Designing a minibinder against a Streptomyces SseB domain

A tryptophan on a β-strand marks this site, with another tryptophan and a tyrosine close by and helices and loops completing the surface. The target is an SseB protein N-terminal domain-containing protein from Streptomyces, and the binder is a 63-residue helical miniprotein.

Target sequence: MPLTEEIADMYAYEGDPAALIGEFRRTSVLVPVSDDALMTAEWGGIRWLYAFTDEDALNRFALTRGSAPETRWQYVSALGARLLDVVVPAVQGPAGVALDAGSEQGMLFPPAPGIVPDSVAVRTDDGDQAPPDPAAATRPGGERI

Starting binder: SDIEKFVKEFGGAAYFLVFWFKESGLKYTKEEVKKIAKLVLSKSKDEDEKKFLREVLKELAKQ

All structures and outcomes here come from prediction, so real binding may differ. Each candidate is made from, and compared with, the best design so far, called the working design. Edited positions always belong to the binder.

1. The edits are F to K at position 16, G to K at position 25 and L to F at position 26, and the calculation shows no real preference. In the starting design, F16 of helix 2 lies against target M10, Y11 and M107. In the following loop, G25 makes a backbone hydrogen bond to target T124, and L26 touches target P110 and V122. The candidate cannot be placed reliably, so the tie says little about these side chains. The edits are dropped.

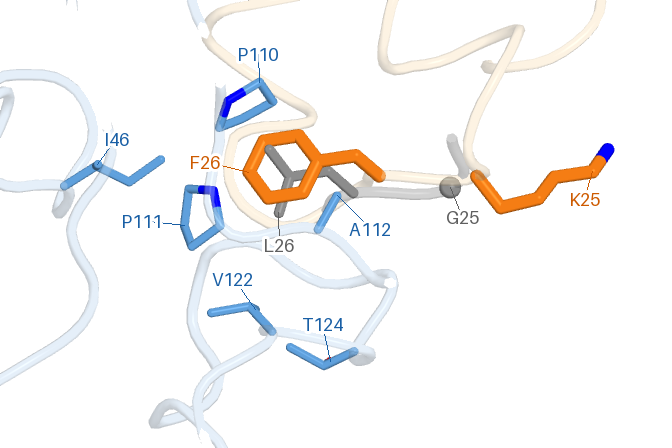
L to F at position 26 and G to K at position 25 near target P110, V122 and T124, with old side chains gray, new ones orange and target residues blue. The close-ups each come from a single predicted structure, whose polar contacts are dashed; the text counts only contacts that most of the models share.

2. Changing F to W at position 6, F to R at position 10 and Y to W at position 15 gives a candidate that underperforms in silico. Binder F6 rests on target W43, F10 on target Y50, A98, A101 and L108, and Y15 hydrogen-bonds to target Y13. A charged arginine plausibly suits the greasy patch around position 10 poorly, but the new pose is uncertain and the edits cannot be separated.

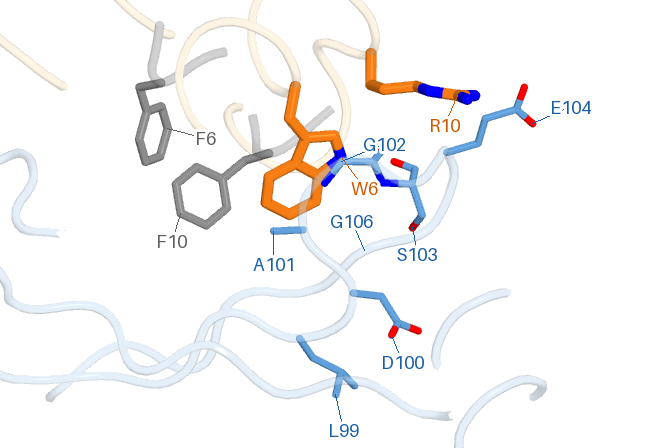
F to W at position 6 and F to R at position 10, laid onto the earlier pose, near target D100, A101 and G102.

3. E to L at position 9 is disfavored by the calculation. This helix 1 glutamate hydrogen-bonds to target Y50 and forms a salt bridge with target R65. A leucine side chain can do neither, which may matter in this background, though no dependable pose emerges to confirm it.

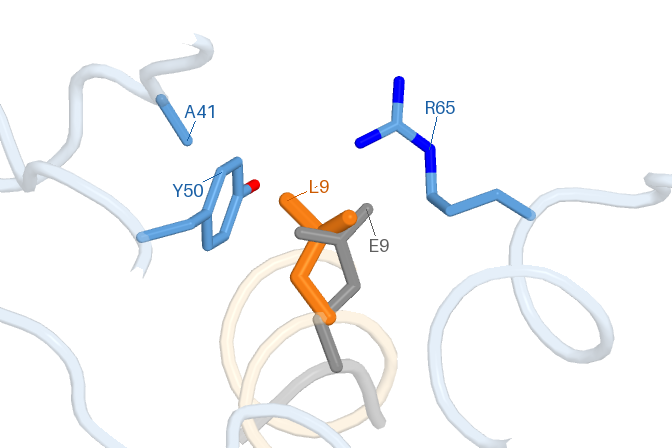
E to L at position 9, with target A41, Y50 and R65.

4. With F to V at position 6, F to Y at position 10 and A to V at position 13, the candidate underperforms in silico. Binder A13 sits against target G106, M107 and L108, where a branched valine could be crowded. Position 6 also gives up the ring that lay on target W43. Both explanations are guesses, since the placement is unreliable.

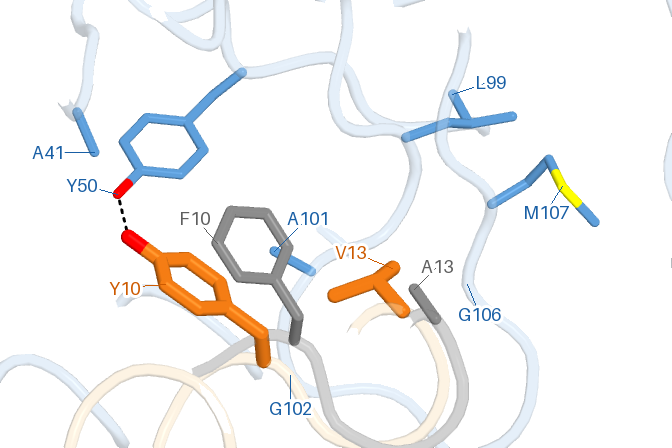
F to Y at position 10 and A to V at position 13, with target Y50, A101, G106 and M107.

5. The calculation disfavors F to L at position 6, F to Y at position 10 and L to P at position 17. Binder L17 touches target W43, W48 and L108 from within helix 2, and proline there would be expected to disrupt the helix. Again there is no trustworthy pose, and the starting sequence remains the working design.

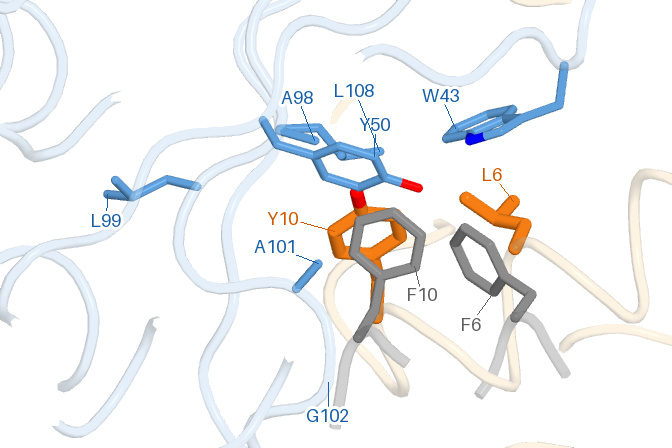
F to Y at position 10 and F to L at position 6, with target W43, Y50, A98 and L108.

6. F to M at position 10 and F to Y at position 16 together outperform the working design in silico by a wide margin. Binder M10 keeps contact with target Y50 and A98, lets go of A101 and L108, and gains a backbone hydrogen bond with target G102. Binder Y16 retains the old ring's packing and adds hydrogen bonds to the backbone of target M10 and Y11. Elsewhere, binder G12 bonds to the backbone of target S103, and W20 settles against target L108. A flexible methionine and an anchoring hydroxyl may let both helices seat better. Both edits are carried forward.

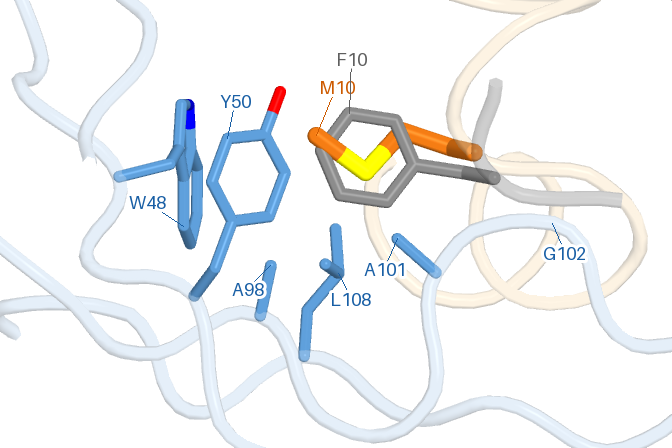
F to M at position 10, with target W48, Y50, A98 and G102.

7. Reverting Y to F at position 16 underperforms in silico. The ring still meets target M10, Y11 and M107, but the hydrogen bonds disappear, as does the packing of binder W20 on target L108. Only the hydroxyl has been removed, so this is good evidence that it contributes, probably by satisfying backbone groups at the edge of a nonpolar patch. Y16 stays.

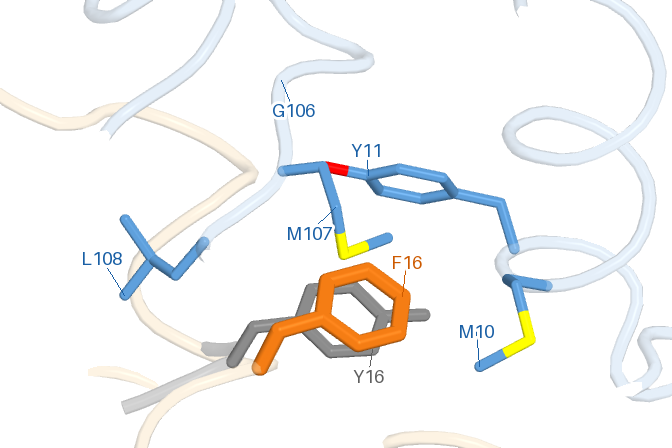
Y to F at position 16, with target M10, Y11 and M107.

8. D to K at position 48 makes no appreciable difference in silico. Either side chain, on helix 4, lies against target Y13, and binder D46 picks up a hydrogen bond to that tyrosine. Charge seems to matter little here, and the edit is not kept.

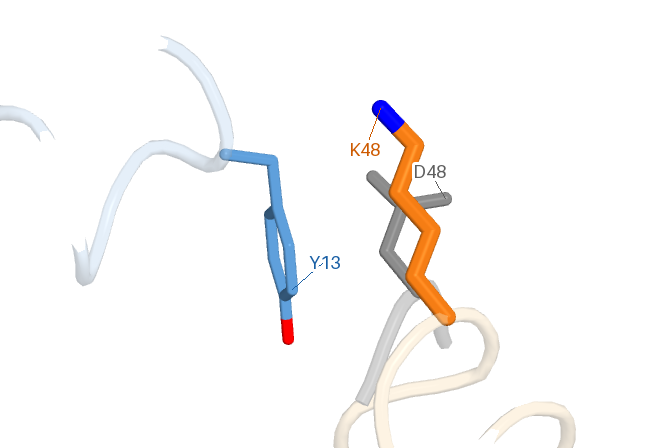
D to K at position 48, beside target Y13.

9. T to P at position 29 is strongly favored by the calculation. Neither residue makes steady contact with the target from this loop before helix 3. Elsewhere, binder K5 gains target W43, binder M10 gains W48 and binder L26 gains A112, while binder I3 and L17 lose W43, and L17 also loses L108. These exchanges do not obviously explain so large a gain. Proline restricts the backbone, so it may hold the neighboring loop in a useful shape. P29 joins the working design.

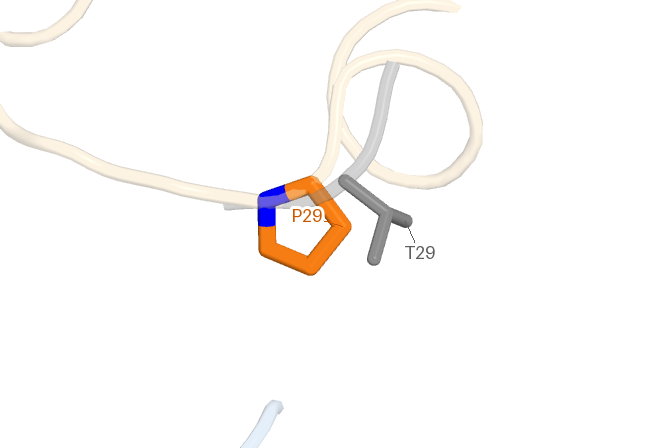
T to P at position 29, with no target residue near enough to draw.

10. M to F at position 10, D to N at position 46 and D to E at position 48 are disfavored as a set. Binder F10 keeps the methionine's contacts with target W48, A98 and G102 and adds Y50 and L108, while N46 and E48 both lie against target Y13. More contact evidently does not ensure a better result. The rigid ring may fit less comfortably than methionine, but the other edits could be responsible.

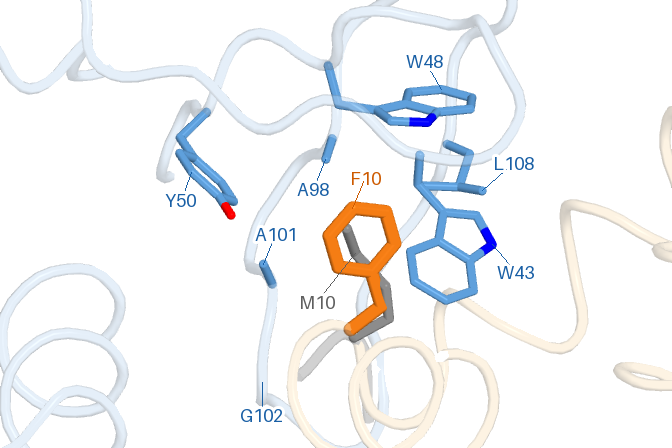
M to F at position 10, with target W48, Y50, A98 and L108.

11. The candidate with E to A at position 9, Y to V at position 16 and F to R at position 19 underperforms badly in silico. Binder E9 had been engaging target W43, Y50, F61, R65 and G102, and alanine holds none of them. V16 touches only target M10, without the tyrosine's hydrogen bonds. R19 loses the nonpolar contact that F19 made with target M10 and P17. The pose shifts, probably because several supports go at once.

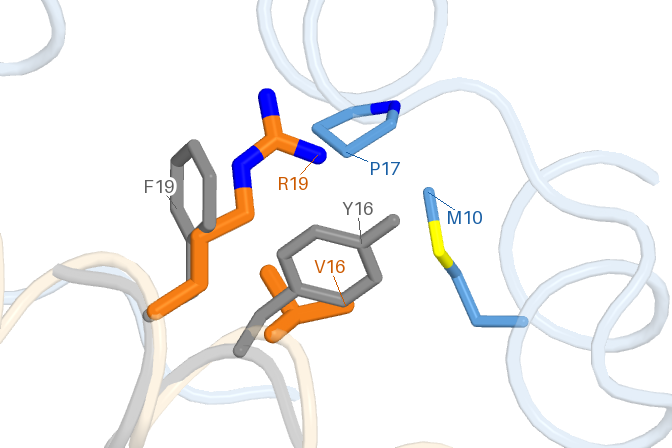
Y to V at position 16 and F to R at position 19, with the old binder laid onto the new pose, near target M10 and P17.

12. E to V at position 9, F to Y at position 19 and W to L at position 20 are heavily disfavored by the calculation. Binder W20 had spanned target P17, I21, P110 and I115 while hydrogen-bonding to the backbone of L108. Leucine, smaller and lacking the indole NH, reaches only L108 and P110. Binder Y19 has no steady partner, and V9 keeps just target F61 and the backbone bond to G102. The binder moves, and even the unedited Y16 loses its hydrogen bonds. Losing the tryptophan is a plausible cause, though it is not tested alone.

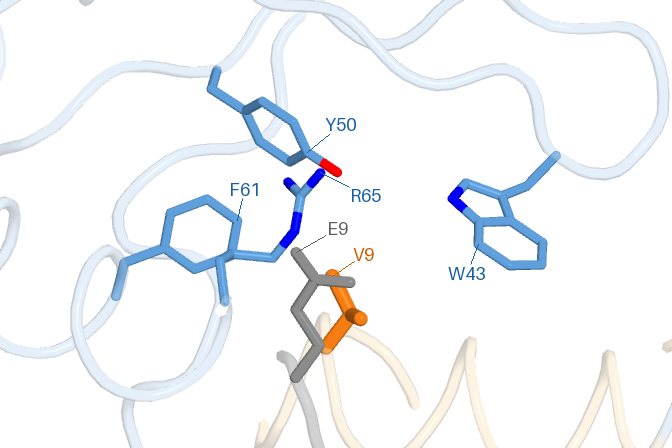
E to V at position 9, with target W43, Y50, F61 and R65.

13. Combining W to L at position 20, K to M at position 27 and Y to E at position 28 greatly underperforms in silico. In the working design, K27 lies along target V122, R123 and T124, while Y28 touches target G44 and I46 and hydrogen-bonds to the G44 backbone. The candidate has no reliable pose. Removing two large aromatics probably leaves too little to cover this nonpolar surface.

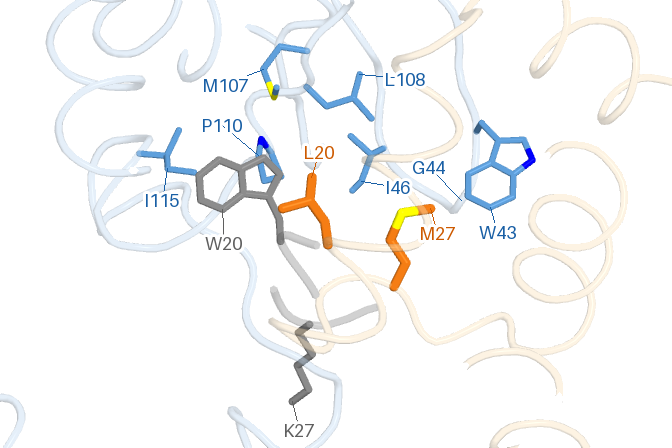
W to L at position 20 and K to M at position 27, with target I46, L108, P110 and I115.

14. The calculation strongly disfavors Y to L at position 16, K to R at position 27 and D to A at position 48. Binder L16 still touches target Y11 and M107 but loses target M10 and the hydrogen bonds. R27 keeps target R123 and T124 but not V122, and A48 stays against target Y13. Binder M10 also loses target W48 and G102. Given candidate 7, the missing tyrosine likely accounts for part of the drop.

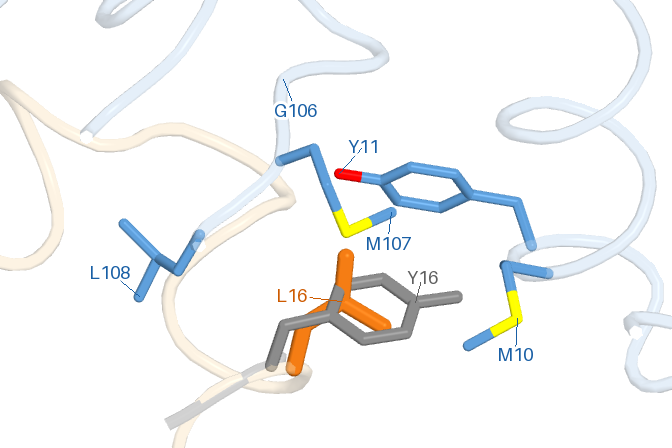
Y to L at position 16, with target M10, Y11 and M107.

15. G to P at position 12 comes out about level in silico. Glycine makes backbone hydrogen bonds with target Y11 and S103. Proline, which has no backbone NH, instead rests against target Y11 and E104, and binder A13 takes up a bond to Y11. Proline is often tolerated at the start of a helix, as here, and the trade appears even. G12 stays.

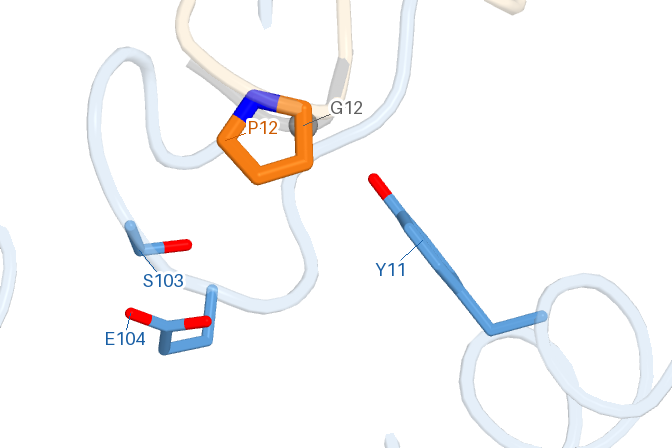
G to P at position 12, with target Y11, S103 and E104.

16. D to E at position 2, E to V at position 9 and Y to V at position 15 outperform the working design in silico. Position 2 only grazes target W43 either way. V9 gives up the salt bridge to target R65 and the side-chain hydrogen bonds, but nestles against Y50 and F61 and keeps its backbone bond to G102. V15 loses a marginal contact with target Y13, which binder E49 and F52 now lie against. A compact nonpolar residue may suit the aromatics around position 9, although no edit can take sole credit. The salt bridge is dispensable in this background, and valine is unlikely to explain candidate 12 alone. All three edits are kept.

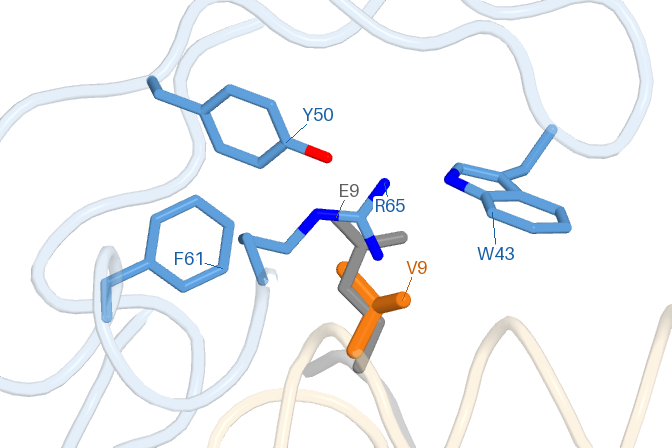
E to V at position 9, with target W43, Y50, F61 and R65.

17. D to K at position 48, in this new background, is neither favored nor disfavored. Lysine stays against target Y13 and adds a hydrogen bond to the backbone of target A12. An exposed hydrogen bond competes with water, which may be why it brings no gain. D48 remains.

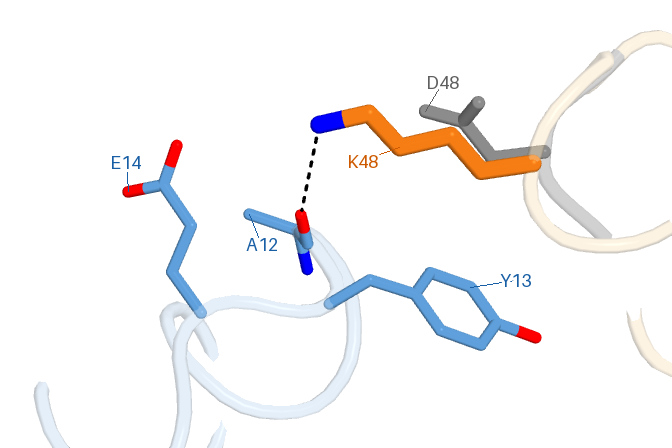
D to K at position 48, with target A12, Y13 and E14.

The best design overall is candidate 16, which far outperforms the start in silico and has a confidently predicted interface. It carries E2, V9, M10, V15, Y16 and P29.

Final binder: SEIEKFVKVMGGAAVYLVFWFKESGLKYPKEEVKKIAKLVLSKSKDEDEKKFLREVLKELAKQ

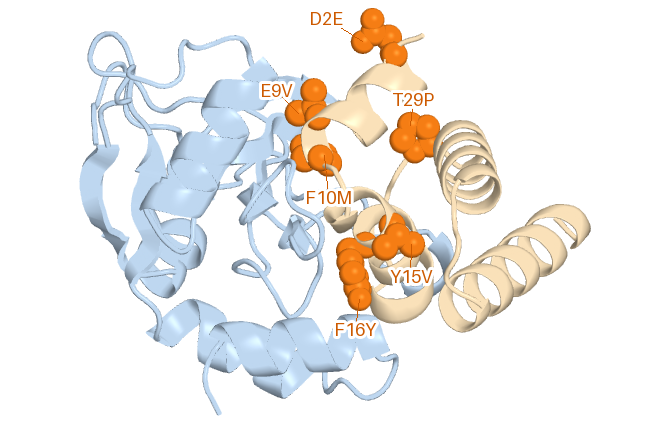
The final complex, with the target pale blue, the binder pale orange and the side chains that differ from the start as orange spheres.

For this target, the predictions favor an aromatic face on helix 2. The clearest preference is tyrosine at position 16, whose ring covers target M10, Y11 and M107 while its hydroxyl bonds to the target backbone. Beside it, the best design keeps F19 on target M10 and P17, W20 across P17, I21, L108, P110 and I115, and a small A13 against G106 to L108.

On helix 1, the favored combinations have valine at position 9 against target Y50 and F61, methionine at position 10 against W48 and A98, and backbone bonds from both to G102. Binder K5 and F6 cover target W43. Binder residues 25 to 28 form a loop that grips the target around P110, V122 and I46, and proline just after it is strongly favored despite making no steady contact. Position 48, beside target Y13, appears indifferent to charge.

The predictions argue against removing the hydroxyl at position 16 and, in the starting background, against leucine at position 9. They also disfavor shrinking W20, replacing F19 or Y28 with charged residues, and putting arginine at position 10 or proline in the middle of helix 2, though that evidence comes only from combined edits.